Side-chain preferences of a minibinder against phosphoglycolate phosphatase

An arginine projects from a loop of phosphoglycolate phosphatase from Alphaproteobacteria, offering a binder both a positive charge and hydrogen-bond donors. Beside it, a helix presents small hydrophobic residues among further arginines and leads into a polar loop.

The target sequence is: MSRVIAFDLDGTLVETAPDLAATLNLVLAEEGLAPIDEAGVRSMVGRGARVLIARGLAARDHSVSEARLEELFQSYLVHYEARIDALSHPFPGVADSLDRFAEAGWTLAVCTNKPEKLSKLLLGKLGLADRFSVIAGPDTFGVSKPDPQHILRTVEAAGGTASHAVMVGDSHADVAAAKAAGVPVIGVTFGYTDQPVASFGPDRTIDHFDELWDAVATLRA

The starting binder, of 64 residues, is: NAEFDAFMRVLADPRERDEGAAHRVYVRLLNDDSLSDQQIEELISAYQRFVRRQRAWRRAEAAQ

The two are predicted to dock like this:
């Protein structure tokens, strides 16, 4: 049985908020709306682009038809793909931490609510994609976090089981999915939640990826 | 979520006319991390129908 460590992408492995904010603001401009600063956008991230757009529109007291929201969503995807890593970078310590787990025999996976194609493109551009056996988006298995099946199917595809897996994430969706899956979860404090990640009840929290190895070592001691 | 359930009933009520109050509750619930993805999608869809109904009301009043 492989030991699997699965990671959220946005706000956990990669600082993506600047590109997400830039892309959202292009879409808001299509509706004649003022841009939202990056700090405001950071708290809106984690439920996918359609929800991000709905939140951005709501923050500007604006509503659109269902058909228009779909058009804005498609526009968002085109803009985002075209500039996917323009301002994005891995959080400090990520590459070294991933390499340490791999050298110790862990299988690495991504379990994200970002579409699989975009996730692979981003991680490829950042030189991280080949470290992961599985990169799973909501379209990979047809489920998303907080549904525990997203984690469970990701771990299974990576050759592991829940009893030998760990989840790392930054949001309520990550912690809720892991708890429902029976998988220990480590919360990162530097992500995109508007409440402290500790308030969601992760098994451990870390402030930097250099702490991840020790945090994992204490989970099933 | 009692607030979510109550608001979904407000959005479905064809007699509801207070767009400002509805928008404020919509914003609050849309940003509520405790709602499921299904509940968020239902909320967005219900709010869009509510807004469409309000626009139809305004258009009908302007034609009189």

Every structure and every effect on binding described here comes from computation rather than experiment.

Initially, the loop arginine, target Arg47, pairs with binder Asp37, and target Arg50 pairs with binder Glu41. The binder's second and third helices cover target Val51, Ala54 and Ala58, and the third continues past target Ser63 to Glu66. Each design is made from, and compared with, the best so far, called the incumbent.

D32K+D37A is predicted to diminish binding greatly. Binder Asp37 had formed the salt bridge with target Arg47 and a hydrogen bond to target Ser144, whereas Asp32, in the binder's loop, only grazed that arginine. The variant cannot be placed reliably. Removing two acids and adding a lysine near an arginine is plausibly unfavorable, but neither mutation can be blamed alone.

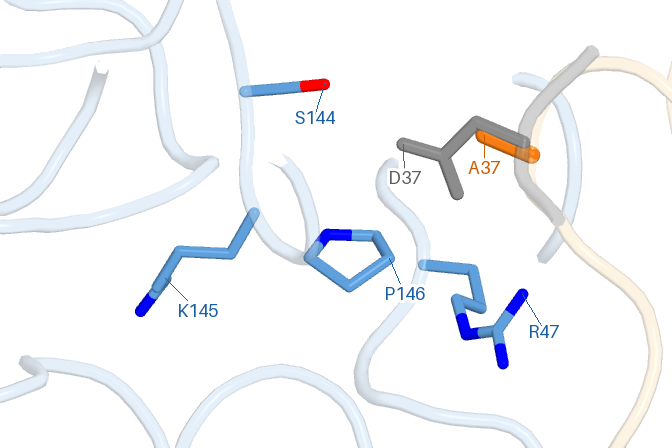
The D37A site is shown with the old side chain gray, the new one orange, and target Arg47, Ser144, Lys145 and Pro146 blue. Dashes in these pictures mark polar contacts in a single prediction; some don't hold up in repeat predictions, and the text doesn't count them.

Q48N+R55H is predicted to be harmless, though no improvement, and the incumbent stays. On the binder's third helix, Asn48 only brushes target Glu66, against which glutamine had rested, and His55 loses the arginine's hydrogen bond to the backbone of target Ser63. Neither original contact appears essential.

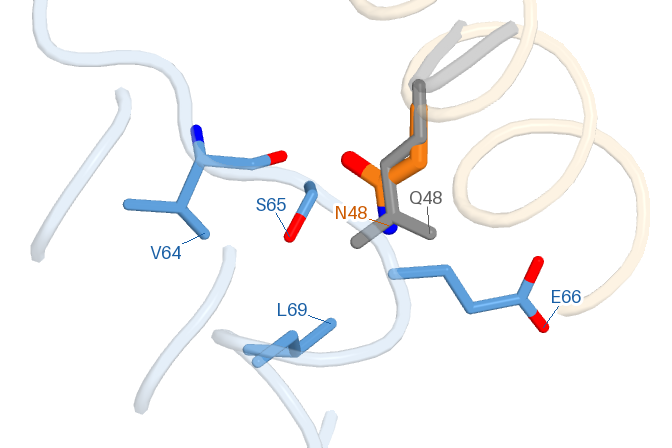
Q48N is shown with target Val64, Ser65, Glu66 and Leu69.

Q48A is predicted to boost binding and becomes the incumbent. The alanine settles against target Ser65, while target Glu66 gains packing from binder Ser45 and a salt bridge from binder Arg49. A small side chain may give these neighbors room to reach the glutamate, outweighing a lost backbone hydrogen bond from binder Asp33 to target Arg47.

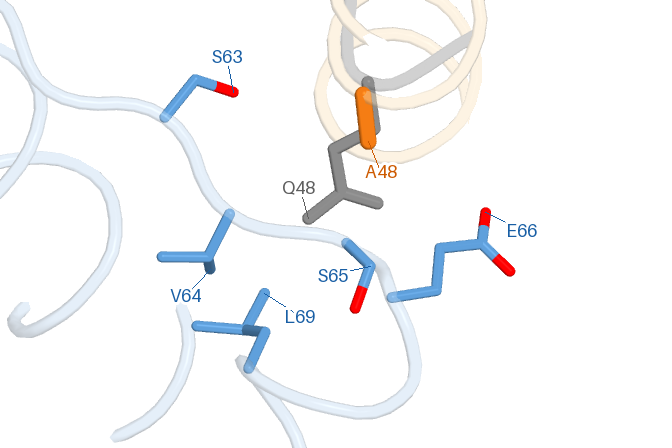
Q48A is shown with target Ser63 through Glu66 and Leu69.

The pair I44V+R55E is predicted to be harmful and is dropped. Binder Val44 still meets target Ala54, but with less hydrophobic bulk than isoleucine. Binder Glu55 cannot donate the hydrogen bond to the target's Ser63 backbone and merely skims Ser65. Thinner packing, the reversed charge, or both could be responsible.

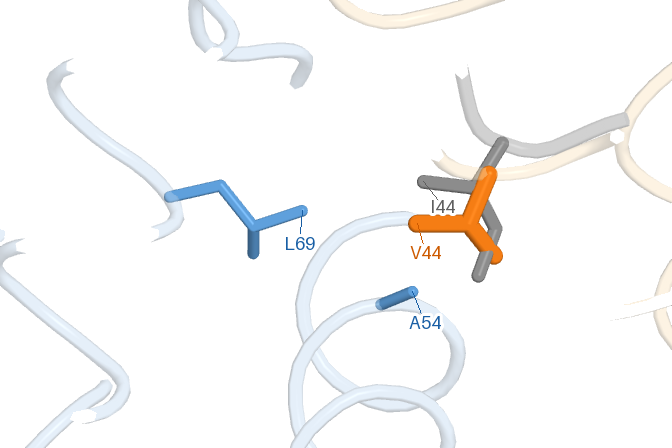
I44V is shown beside target Ala54 and Leu69.

With H23F+D37S, predicted binding diminishes. Phe23, on the binder's second helix, still lies against target Ala58 and Asp61 but lacks histidine's hydrogen bonds to them. Binder Ser37 bonds to target Ser144 and the backbone of Lys145, yet the salt bridge to target Arg47 is gone. Neutral hydrogen bonds may replace that charge pair poorly, although the two mutations are not separated.

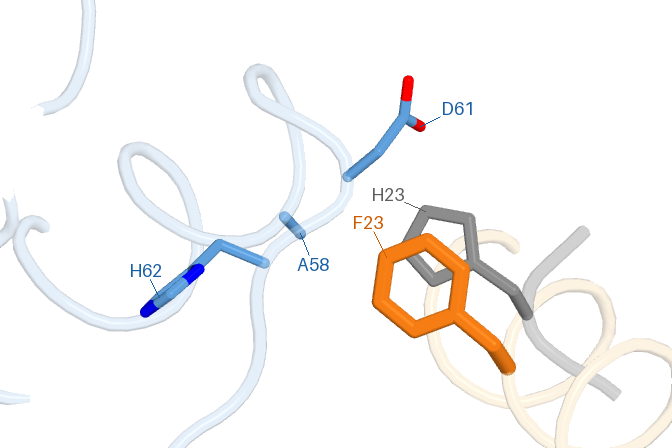
H23F is shown with target Ala58, Asp61 and His62.

L35I+E41Y is also predicted to be harmful. Binder loop residue 35 keeps its backbone hydrogen bond to target Arg47, while Tyr41 leans on target Arg50 where glutamate had formed a salt bridge. Farther along, binder Val51 and Arg55 release target Ser63. The lost charge pair is a reasonable explanation, but the isoleucine may contribute.

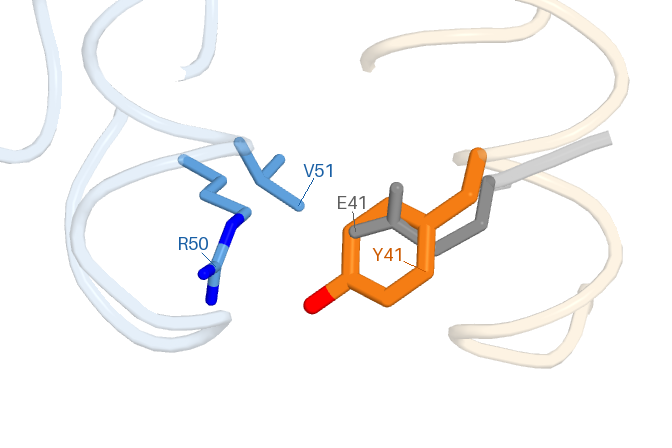
E41Y is shown beside target Arg50 and Val51.

The single mutation L30K is predicted to diminish binding sharply. Leu30, on the binder's second helix, had nestled against target Ala54 and Arg55, its backbone hydrogen-bonding to the latter. With lysine, no dependable arrangement emerges, probably because a hydrophobic contact gives way to a polar group, here one that also repels the arginine.

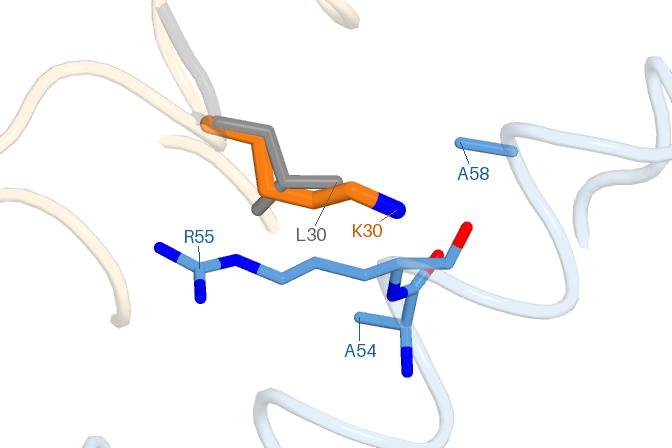
L30K is laid onto the earlier design's pose, with target Ala54, Arg55 and Ala58.

Y47Q leaves predicted binding about unchanged and is not kept. On the binder's third helix, glutamine scarcely reaches target Ser63, which tyrosine had covered. Binder Arg49 loses its salt bridge to target Glu66, while binder Asp33 regains its bond to target Arg47. The aromatic ring seems dispensable.

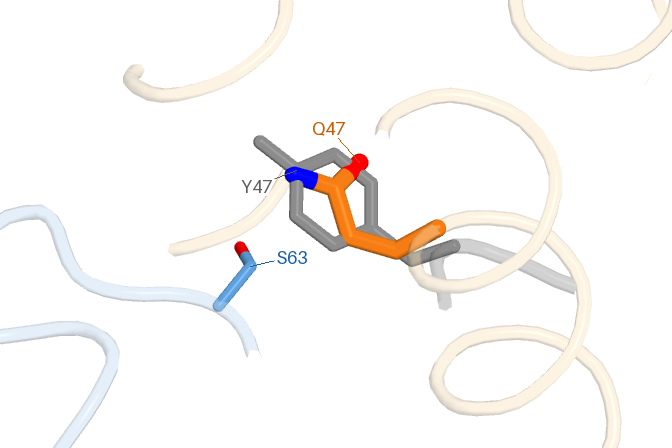
Y47Q is shown next to target Ser63.

L30Q+E41Q is predicted to be severely harmful, and the complex cannot be modelled with confidence. The binder gives up both the leucine facing target Ala54 and Arg55 and the charge that paired with target Arg50. Together with L30K, this suggests that position 30 needs hydrophobic character, although E41Q may share the blame.

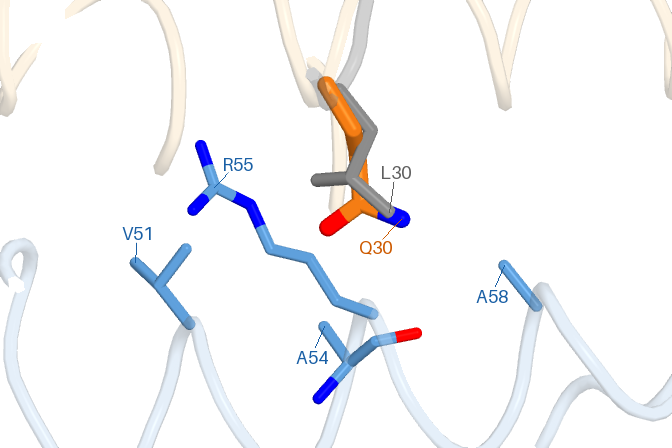
L30Q is laid onto the earlier design's pose, with target Val51, Ala54, Arg55 and Ala58.

For N31Q+S34T the predicted effect is neutral, so the incumbent stands. Binder Gln31 rests more fully on target Arg55 than asparagine did, and Thr34 in the binder's loop reaches target His172, where serine had no stable partner. These gains may be offset by binder Ala48 and Arg49 losing their interactions with target Ser65 and Glu66.

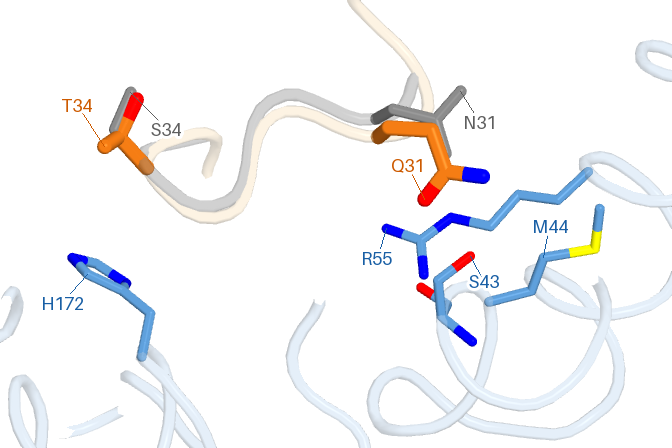
N31Q+S34T is shown with target Ser43, Met44, Arg55 and His172.

V51Y is predicted to be helpful and joins Q48A in the incumbent. On the binder's third helix, valine had touched target Ser63, and the larger tyrosine spans both His62 and Ser63. Broader coverage of this loop may compensate for binder Ala48 leaving target Ser65 and binder Arg55 losing its hydrogen bond.

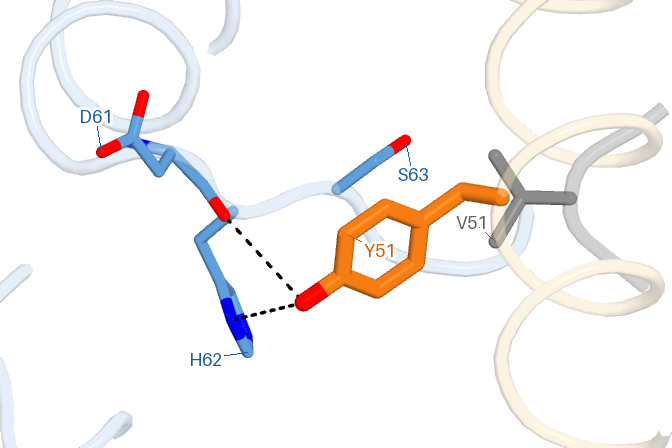
V51Y is shown with target Asp61, His62 and Ser63.

Y51V+R52T is predicted to boost binding further and is carried forward. The restored binder Val51 now lies against target Val64 and Ser65. Binder Thr52 hydrogen-bonds to the backbone of target Glu66, whereas arginine had rested on Ser65. Binder Ile40, Ile44 and Ser45 gain contacts with target Arg47, Val51 and Arg50, respectively, as the second helix loosens its hold on target Arg55 and Ala58. Because this design differs from the earlier Q48A incumbent only by R52T, threonine earns the credit, perhaps by reseating the third helix.

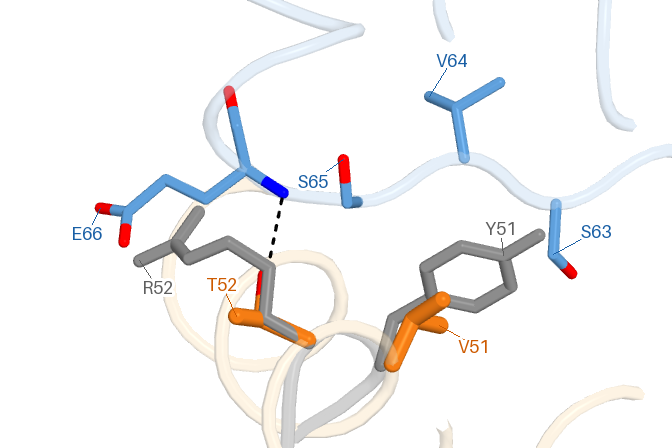
Y51V+R52T is shown with target Ser63 through Glu66, the old binder laid onto the new pose.

V51M is predicted to be harmless but is not adopted. The methionine contacts target Ser63 instead of Val64 and Ser65. The binder's second helix recovers its contacts with target Arg55 and Ala58, while some with target Arg47 and Arg50 disappear, an apparently even exchange.

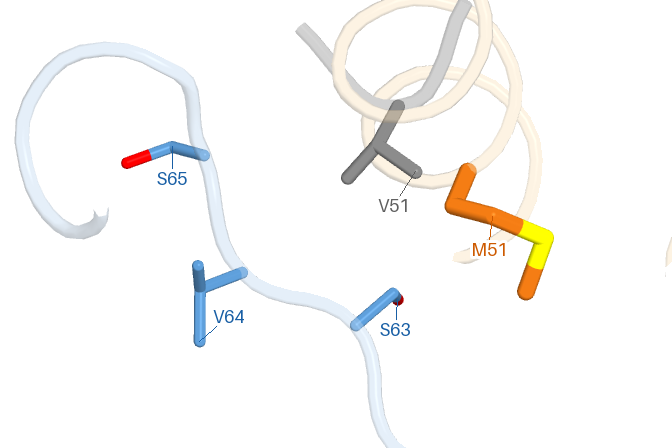
V51M is shown with target Ser63, Val64 and Ser65.

Predicted binding diminishes with T52H, so threonine stays. Histidine finds no lasting partner, the hydrogen bond to the target's Glu66 backbone vanishes, and binder Val51 leaves target Val64. A short hydroxyl-bearing side chain seems to fit this backbone site better than either histidine or arginine.

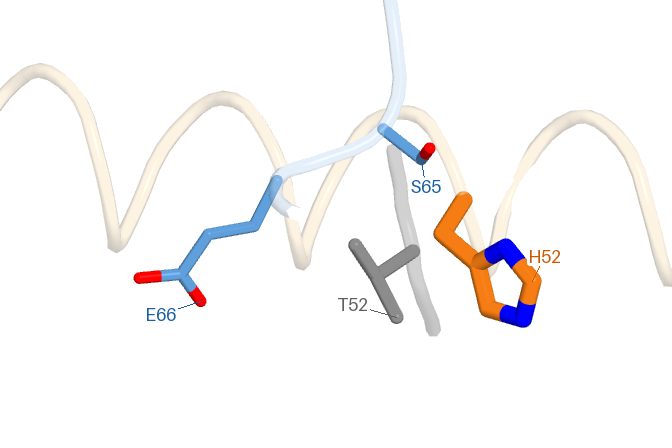
T52H is shown beside target Ser65 and Glu66.

L35A+I40L is predicted to be helpful and becomes the incumbent. Binder Ala35 preserves the backbone hydrogen bond to target Arg47, and Leu40 meets target Arg47 and Val51 as isoleucine did. Binder Glu41 adds packing against target Arg50. These similar contacts do not clearly explain the gain or assign it to either mutation.

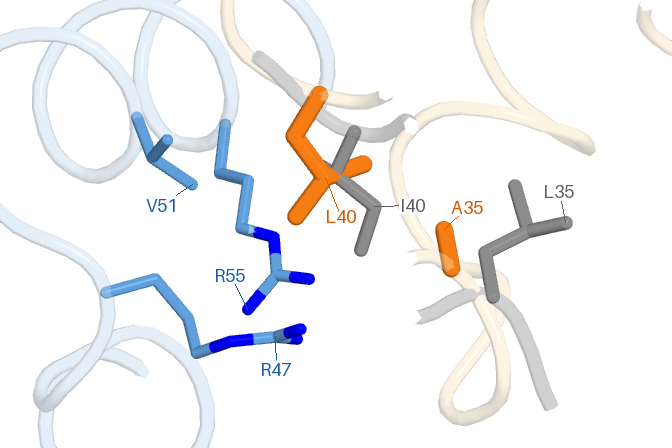
L35A+I40L is shown with target Arg47, Val51 and Arg55.

The best design overall is therefore L35A+I40L+Q48A+R52T, which has a confidently modelled interface and is predicted to bind far better than the start.

Its sequence is: NAEFDAFMRVLADPRERDEGAAHRVYVRLLNDDSASDQQLEELISAYARFVTRQRAWRRAEAAQ

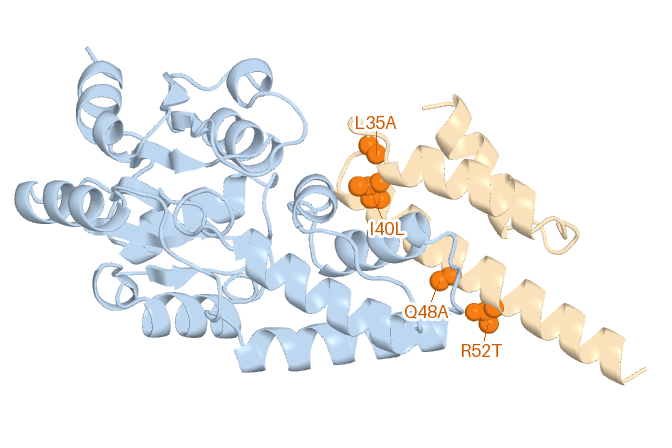
The whole final complex is shown with the target pale blue, the binder pale orange, and side chains that differ from the start as orange spheres.

The predictions favor a hydrophobic center flanked by complementary polar groups. Binder Leu30, Leu40 and Ile44 cover the patch around target Val51 and Ala54, while acids at binder positions 37 and 41 pair with target Arg47 and Arg50. Near target Glu66, the preferred binder residues are a small alanine at 48 and a hydrogen-bonding threonine at 52. Binder position 35 interacts through its backbone and can be small, and positions 47 and 51 tolerate some variety. The changes to avoid are a charged or polar residue at 30, a bulky one at 52 and, on the evidence of paired mutations only, removal of either acid facing the target's arginines.